# Tuning a minibinder against an Actinomycetota peptidase

The target is a peptidase from Actinomycetota, and the sequence shown may be just one domain of it. Its site is a set of β-strands flanked by helices and loops. A 63-residue minibinder is modelled with two strands hydrogen-bonded to those of the target and a helix resting against them.

Target sequence: MPVYTRRDAFDADLLAAVASARMIYLAGASPMHLRSVLKDTPMFEALHEAWRAGAALIGTSAGADVLCDPMVDQRGGAYTVGLGLVPGVSVIPRSNTWSKEKVHRTVELSPAEVVVVELPERTAILLDGSAGWRSSGVGEVVVHTAGGVGSLADIPEPVL

Starting binder: MDFKEIEDPDDPKDPSRNLRLLVSLDDESDGGVFAFNPENPEDRKKIKKILKKIADDLGVDYD

This is the structural model for those sequences.
Amino acid sequence: MPVYTRRDAFDADLLAAVASARMIYLAGASPMHLRSVLKDTPMFEALHEAWRAGAALIGTSAGADVLCDPMVDQRGGAYTVGLGLVPGVSVIPRSNTWSKEKVHRTVELSPAEVVVVELPERTAILLDGSAGWRSSGVGEVVVHTAGGVGSLADIPEPVL
Amino acid sequence: MDFKEIEDPDDPKDPSRNLRLLVSLDDESDGGVFAFNPENPEDRKKIKKILKKIADDLGVDYD
Repeated sequence: MPVYTRRDAFDADLLAAVASARMIYLAGASPMHLRSVLKDTPMFEALHEAWRAGAALIGTSAGADVLCDPMVDQRGGAYTVGLGLVPGVSVIPRSNTWSKEKVHRTVELSPAEVVVVELPERTAILLDGSAGWRSSGVGEVVVHTAGGVGSLADIPEPVL
Repeated sequence: MDFKEIEDPDDPKDPSRNLRLLVSLDDESDGGVFAFNPENPEDRKKIKKILKKIADDLGVDYD
């Protein structure tokens, strides 16, 4: 069931579909667009409740970014409000396509208590009910903390 | 990662399944929010297709 626009986020049939979903998949090139569709809508609340009821929540690229709070601006060097299902974390999707200077500036300007995760192409981090954040894929995940480069264990785990 | 548990869960109401997966793919397409229920056969096919693509991109086994 596709939700493409903010108008879709108020559609009764689409809301019912999300409420019964077992997998929710956020994808796209624009995290700002995804935010504009979902933030402060009944669709966001339905998505959140489906996740609490056991649905898998998958965000790819812009979807990964927008699930965080704060979320990284695609142009780098700036942060804004995200959806916050993965709070206290910001990801830089496709970080291998950014210059080293752009990554460095983005990390340097992060809010003080935010963990920033470089997520190269073909790379994932995942959290399930087992043993904290894990990584998968071909790239190297880099975790930035206030104290410098850390590990996956430094990434906050969201509460319900 | 157990992709088949998403496609055909043993206990679909188990809260330990509150999976979050943040993936970096090379995807510049138009985006959206897509919701699937594996009890719907067409949705099950789409789930499998998406998860197999993710597994291939990550270089890991789907099964």

Nothing here is measured in a lab: every structure and every outcome is a computed prediction. Substitutions are always in the binder, and each mutant is made from and compared with the running best, initially the starting binder.

## The two strands and their neighbouring loops

Problem: Is binding to the target predicted to be enhanced by Leu25Met/Ala35Lys?

Solution: No, predicted binding is greatly diminished. Binder Met25 keeps the leucine's contacts with target Thr60 and Ser61. On the second strand, Lys35 loses the alanine's backbone hydrogen bond to target Met1 and reaches beyond Val18 to Met43 and Leu47. A charge among these nonpolar side chains is plausibly costly, though neither substitution is tested alone.

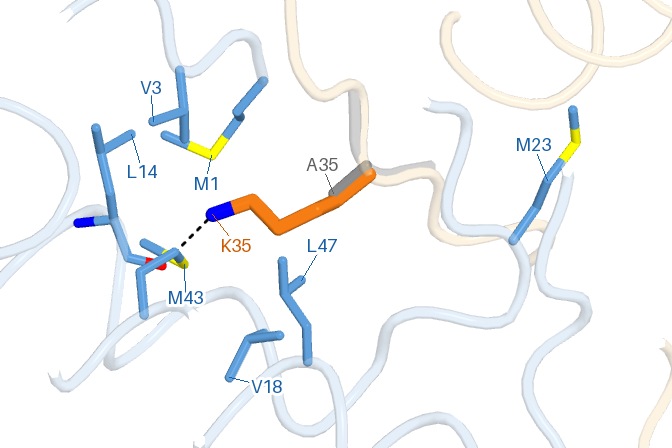
Ala35Lys near target Val18, Met43 and Leu47, with the old side chain gray, the new one orange and target residues blue. These views use one predicted model apiece and draw its polar contacts as dashes; a bond that most other predictions lack is treated as absent in the text.

Problem: Would Arg20Ala/Gly31Glu be expected to mature affinity?

Solution: Yes, it matures predicted affinity, and this mutant becomes the running best. On the first strand, Ala20 gives up the arginine's contacts with target Trp51, Leu57, Val86 and Pro158 but keeps its backbone bond to Leu127. In the loop, where glycine made little contact, Glu31 rests against target Gly28 and hydrogen-bonds to the Ala29 backbone. Removing a charge from nonpolar surroundings may help, as may anchoring the loop.

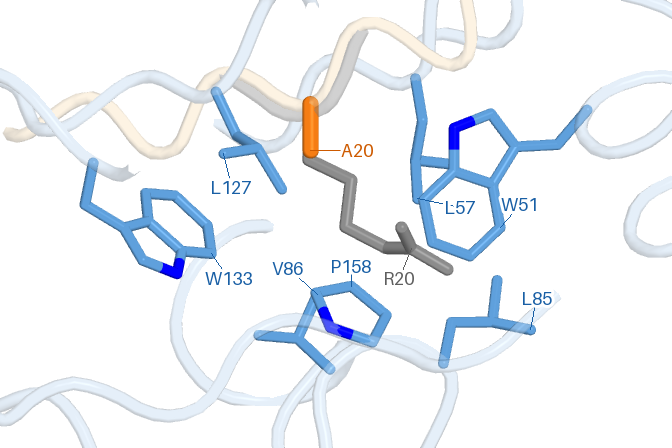
Arg20Ala beside target Trp51, Leu57, Val86 and Pro158.

Problem: Does the prediction suggest that Asp26Ser/Phe36Leu favours or disfavours binding?

Solution: It does neither in the prediction, so the running best stands. Loop residue Ser26 stays against target Arg122 but loses the aspartate's contacts with Arg94 and Glu121. Binder Leu36 no longer reaches target Tyr25, yet still covers Met23 and keeps the strand's backbone bonds. A sizeable aliphatic side chain apparently can stand in for the ring.

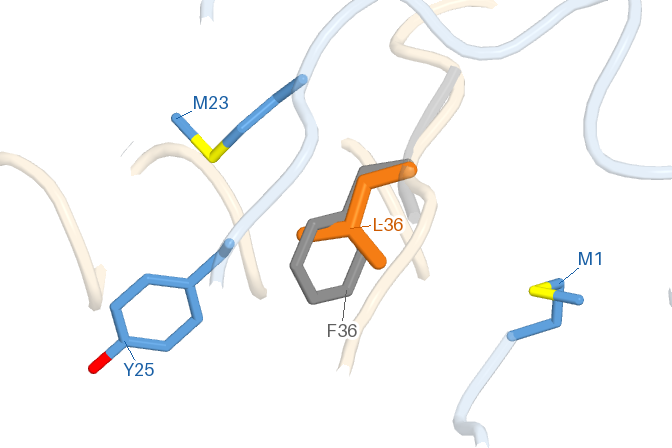
Phe36Leu with target Met1, Met23 and Tyr25.

## The second helix and the strands beside it

Problem: What is your best estimate of whether Asn37Tyr/Leu58Tyr strengthens, weakens or preserves binding?

Solution: It weakens binding greatly, by this computed estimate. Loop residue Tyr37 trades the asparagine's hydrogen bonds with target Ser20 for bonds to the Ala17 and Val18 backbone. On the helix, Tyr58 keeps the leucine's partners and adds target Ser136. Binder Glu28 and Glu31 each lose hydrogen bonding, so the larger rings may fit only at a cost elsewhere.

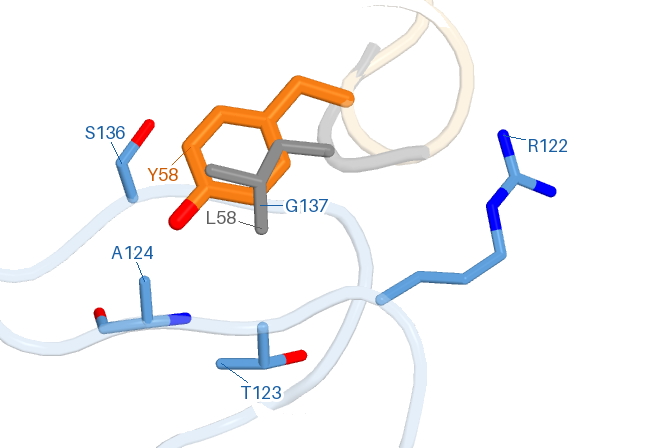
Leu58Tyr against target Arg122, Thr123, Ala124, Ser136 and Gly137.

Problem: Is modelled binding enhanced by Leu22Ser/Asp30Ile?

Solution: No, modelled binding is diminished. First-strand Leu22 nestles among target Ala64, Leu67, Ile125 and Trp133. Serine loses that packing, and its backbone pairs with target Gly59 and Ser61 instead of Ile125, suggesting a shifted strand. In the loop, Ile30 forfeits the aspartate's hydrogen bonds to target Tyr25 and Gly28. Either loss could matter.

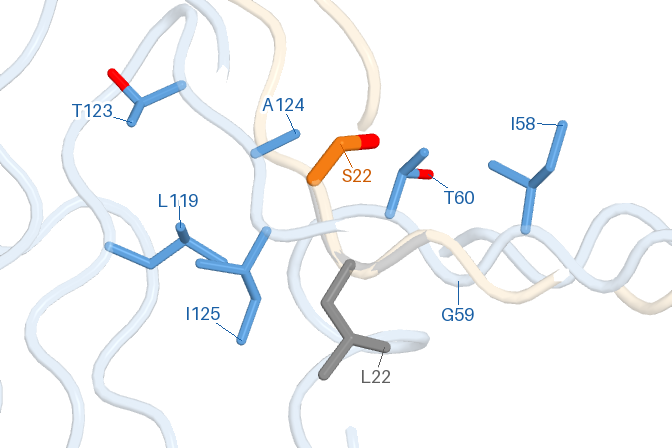
Leu22Ser among target Ile58, Gly59, Thr60 and Ile125.

Problem: Would Val23Phe/Asp57Glu be considered affinity-maturing in the prediction?

Solution: No, it erodes predicted affinity. Binder Val23 pairs with the backbone of target Gly59 and Ser61, whereas Phe23 pairs with target Arg122 and sets its ring near Val91, Pro93 and Leu119. Binder Leu19 also loses backbone bonds, as if the bulk displaces the first strand. On the helix, Glu57 keeps its backbone bond to target Arg122 but loses the packing there.

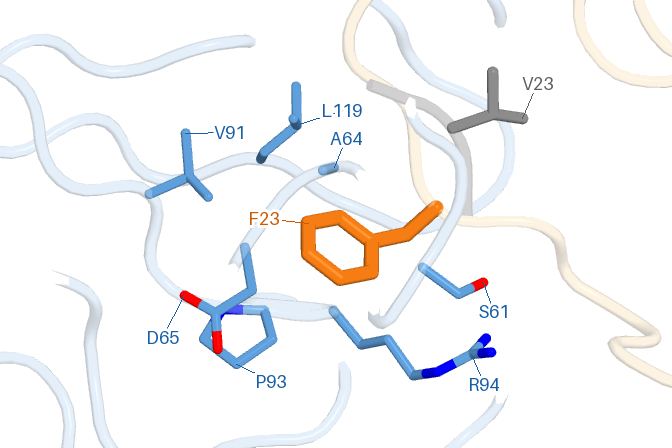
Val23Phe near target Ser61, Val91, Pro93 and Leu119, with the old binder laid onto the new pose.

Problem: Is Leu51Ala/Leu58Val expected to favour or disfavour binding?

Solution: It is expected to disfavour binding. Both helix side chains shrink: Ala51 no longer reaches target Met23, and binder Val58 retains target Arg122 and Thr123 but loses Ala124 and Gly137. Thinner hydrophobic packing under the helix is a likely cause, and valine is also a poorer helix former than leucine.

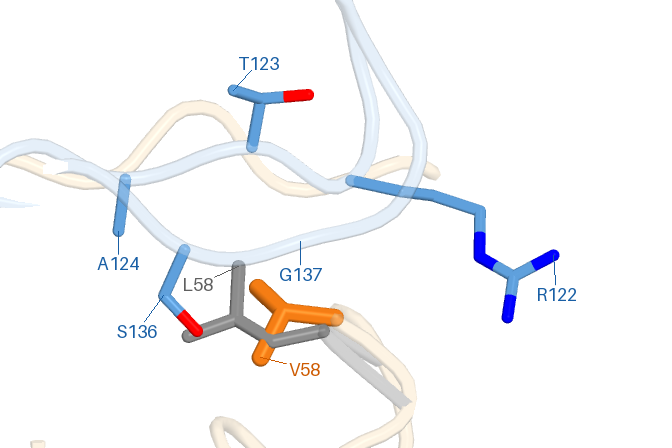
Leu58Val beside target Arg122, Thr123, Ala124 and Gly137.

Problem: By your best estimate, does Phe36Ala/Leu51Phe strengthen, weaken or preserve binding?

Solution: It weakens binding, by the computed estimate. Binder Ala36 keeps its backbone bonds and some contact with target Met23 but loses Tyr25. Binder Phe51 adds target Ile58 to the leucine's contact with Met23. A ring added on the helix does not appear to replace one removed from the strand.

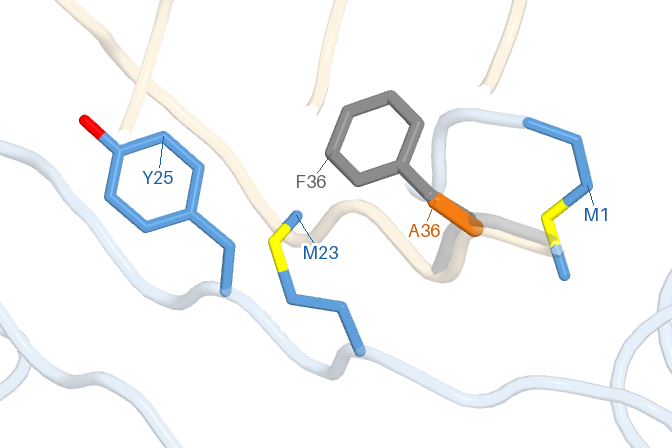
Phe36Ala with target Met1, Met23 and Tyr25.

Problem: Is computed binding enhanced by Ser24Gly/Leu51Arg?

Solution: No, computed binding is essentially unaltered, and the mutant is not kept. At the end of the first strand, Gly24 loses the serine's hydrogen bonds to target Arg94, Leu119 and Pro120 but preserves backbone pairing with Arg122 and Thr123. Binder Arg51 only grazes target Met23. Unless the effects cancel, neither original side chain is essential, which points toward Leu58Val in the earlier Leu51Ala/Leu58Val mutant.

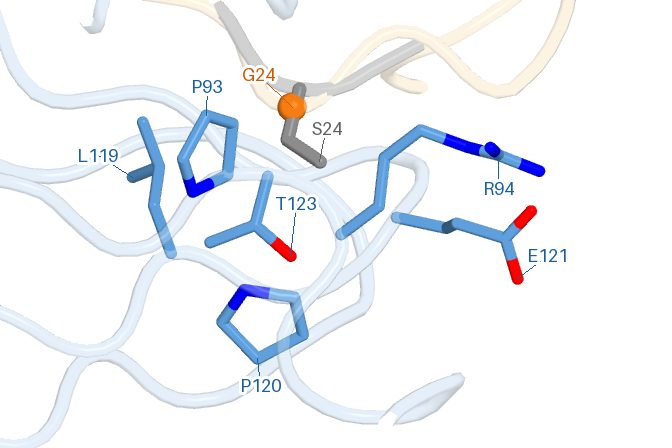
Ser24Gly near target Pro93, Arg94, Leu119 and Pro120.

Problem: Would Ala20Pro/Val33Phe be predicted to mature affinity?

Solution: No, it sharply erodes predicted affinity. Binder Pro20 gains neighbours including target Trp51 and Trp133. Second-strand Phe33 keeps the valine's contacts with target Val3, Leu26 and Leu38 and adds Val18, Ile24, Met43 and Leu47. However, binder Leu19 loses its backbone bonds. Proline may distort the strand, or the ring may overfill its pocket.

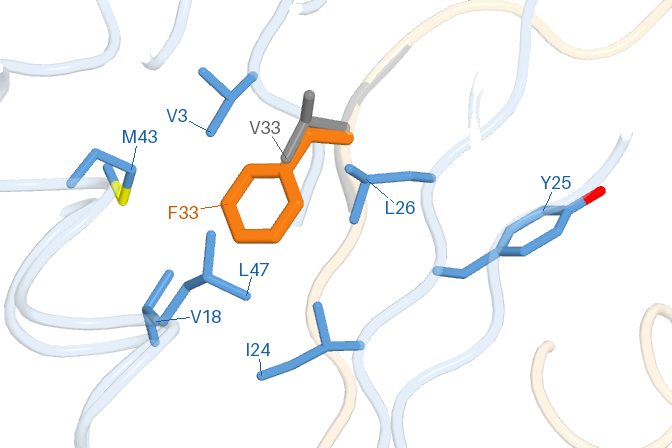
Val33Phe among target Val3, Val18, Ile24, Leu26, Met43 and Leu47.

Problem: Does Glu28Gln/Phe36Ala favour or disfavour modelled binding?

Solution: It disfavours modelled binding. Loop residue Glu28 hydrogen-bonds to target Thr60 and Ser61, while glutamine turns to target Arg94. Binder Ala36 keeps its backbone pairing but now loses packing against both target Met23 and Tyr25. Both mutants carrying Phe36Ala fall back while the one with leucine holds level, suggesting a need for hydrophobic bulk.

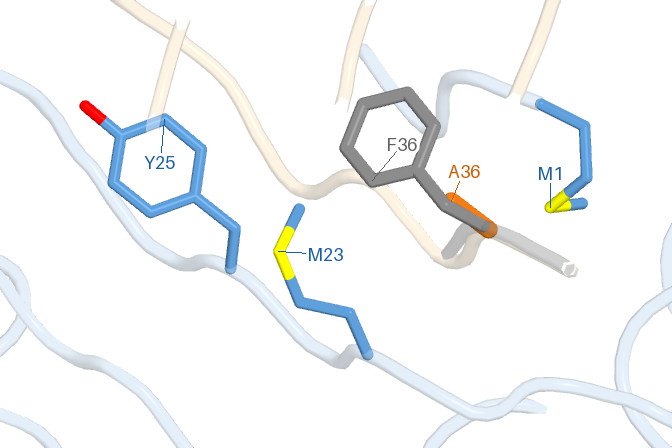
Phe36Ala beside target Met1, Met23 and Tyr25.

Problem: Could you estimate whether Asp43Ala/Ile50Gln strengthens, weakens or preserves binding?

Solution: It is predicted to weaken binding greatly. On the helix, Ile50 covers target Met23 and Tyr25, whereas polar glutamine merely brushes Tyr25, plausibly leaving this greasy patch poorly covered. Binder Asp43 has only a faint contact with target Met1 to lose, though it could matter to the binder's own fold.

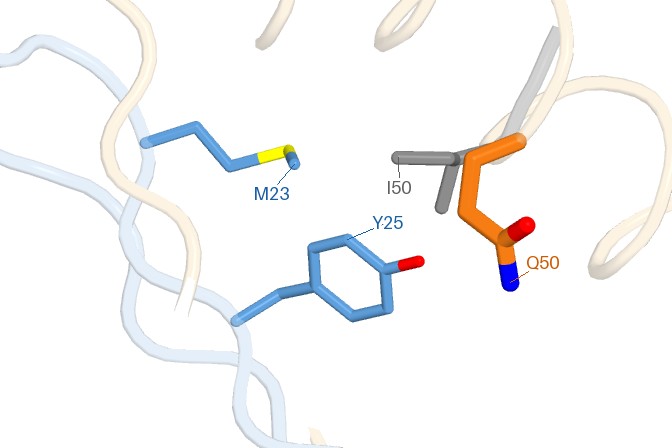
Ile50Gln with target Met23 and Tyr25.

## The rim of the interface

Problem: Is predicted binding enhanced by Leu19Tyr/Gly59Asp?

Solution: Yes, predicted binding is enhanced, and both substitutions join Arg20Ala/Gly31Glu in the running best. At the start of the first strand, Tyr19 keeps the leucine's contacts with target Trp51, Ala56, Leu57 and Asp128. Just past the helix, Asp59 reaches target Val138, which glycine did not. Binder Asp11 and Lys13 also gain hydrogen bonds. These additions may help, but the credit cannot be divided between the substitutions.

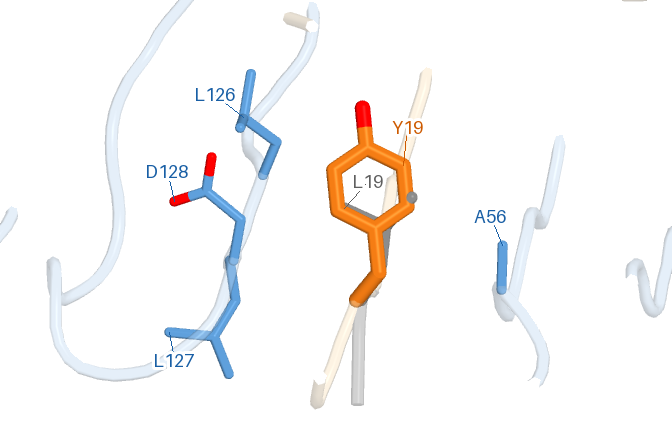
Leu19Tyr beside target Ala56, Leu126, Leu127 and Asp128.

Problem: Would Glu31Trp/Asp43Trp count as affinity-maturing in the computation?

Solution: No, it severely erodes computed affinity. Binder Trp31 leaves target Gly28 for Tyr4 and His33, and binder Trp43 settles against target Met1. The hydrogen bonds recently gained by binder Asp11 and Lys13 disappear. The bulky rings may disturb the wider fit more than their new contacts repay.

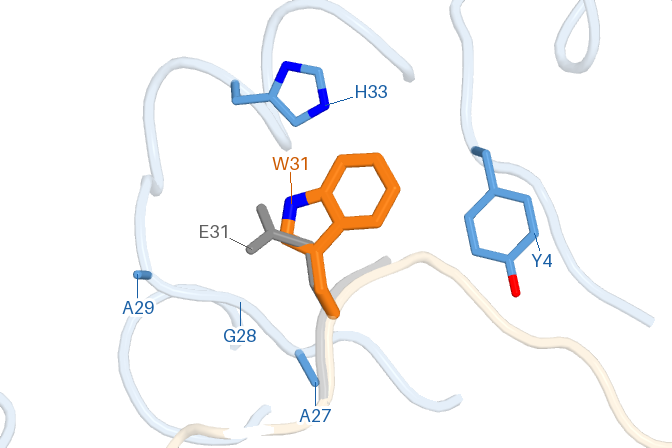
Glu31Trp near target Tyr4, Gly28 and His33.

Problem: Is Met1Gln/Asp43Val predicted to favour or disfavour binding?

Solution: It strongly disfavours predicted binding. Binder Met1 only skims target Leu126 and Arg134, binder Asp43 only skims the target's own Met1, and neither replacement makes a lasting contact. These small local changes do not explain the drop. Binder Ile6 loses target Met23 and Ala56, hinting at a rearranged N-terminal segment.

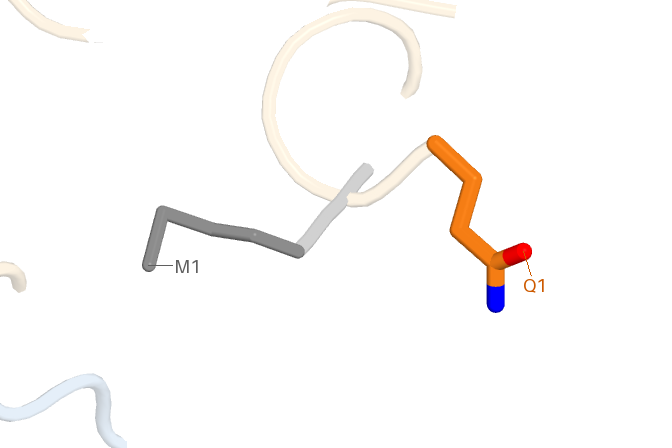
Met1Gln, with the old binder laid onto the new pose and no target residue near enough to draw.

## Side chains facing the target's sheet

Problem: What is your estimate for Tyr19Glu/Phe36Tyr: does it strengthen, weaken or preserve binding?

Solution: It weakens binding, by this prediction. Binder Glu19 keeps its backbone bonds but loses contact with target Asp128, possibly through repulsion between like charges. Binder Tyr36 stays on target Met23 but exchanges Tyr25 for Arg22, so its added hydroxyl may also be unwelcome.

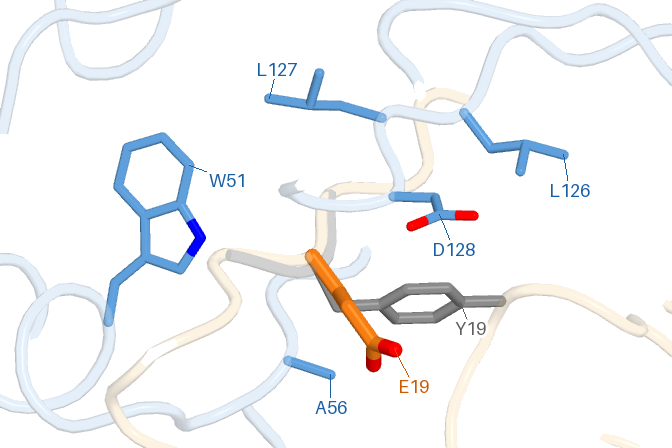
Tyr19Glu near target Trp51, Ala56 and Asp128.

Problem: Is binding expected to be enhanced by Leu21Asp/Asp56Met?

Solution: No, expected binding is diminished. First-strand Asp21 keeps the leucine's backbone bonds and its contact with target Ile58, and adds Leu126. Helix position 56 hardly meets target Arg122 either way. Lost contacts do not account for the result; the likelier cost is a carboxylate drawn out of water and placed between hydrophobic side chains.

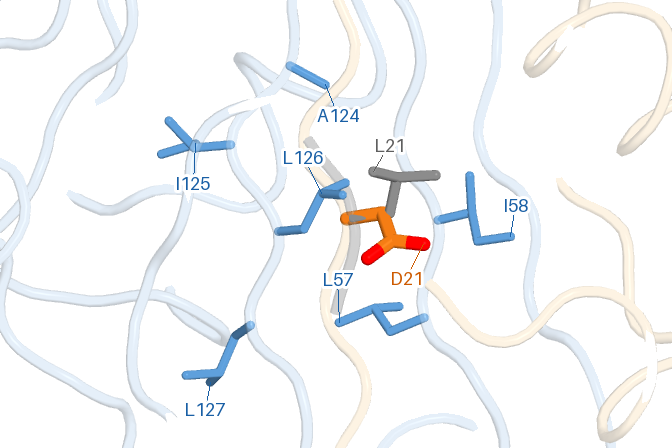
Leu21Asp among target Leu57, Ile58 and Leu126.

Problem: Would Ile50Lys/Asp57Asn be expected to mature affinity?

Solution: No, it erodes predicted affinity. Binder Lys50 still lies against target Met23 and Tyr25, and binder Asn57 still meets target Arg122. However, lysine brings charge to a nonpolar patch, and asparagine removes a negative charge near an arginine. Either could hurt, and binder Asp11 and Lys13 lose contacts as well.

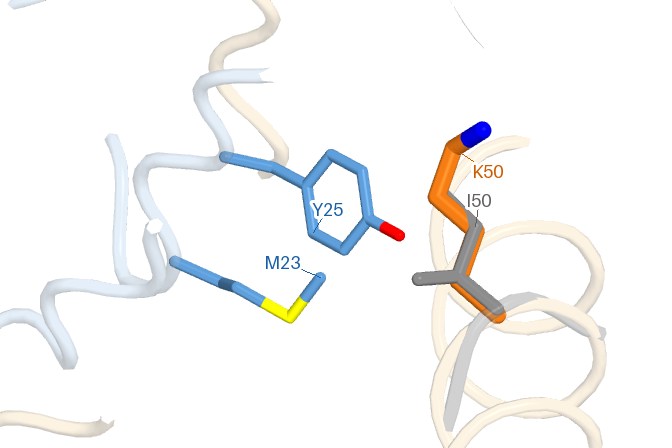
Ile50Lys against target Met23 and Tyr25.

## The whole interface

The best design overall carries Leu19Tyr/Arg20Ala/Gly31Glu/Gly59Asp. It is predicted to bind far better than the starting binder, and its interface is modelled with confidence.

Final binder: MDFKEIEDPDDPKDPSRNYALLVSLDDESDEGVFAFNPENPEDRKKIKKILKKIADDLDVDYD

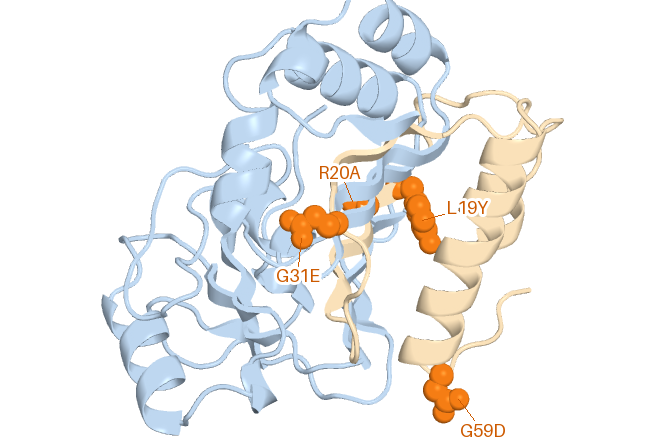
The final complex, with the target pale blue, the binder pale orange and side chains that differ from the start as orange spheres.

The predictions favour a binder whose two strands, residues 19 to 24 and 32 to 36, keep their backbone pairing with the target. Because substitutions come in pairs, preferences at single positions are inferences. On the first strand, they point to tyrosine at 19, alanine at 20 and medium-sized hydrophobic residues at 21 to 23. On the second, they favour compact Val33 and Ala35, with phenylalanine or leucine at 36.

On the helix, they favour Ile50 over target Met23 and Tyr25, and binder Leu58 against target Ala124 and Gly137. Acidic residues suit binder positions 28, 30, 31, 57 and 59, while positions 24 and 51 appear more tolerant. Binder Asp43 is worth keeping despite its scant contact, since every mutant replacing it fares far worse.

The predictions discourage charged or polar side chains at binder positions 21, 22, 35 and 50, proline at 20, alanine at 36, and large rings at 23, 31, 33, 37 and 58. Extra contacts are not favoured when they come at the expense of the strands' hydrogen bonds.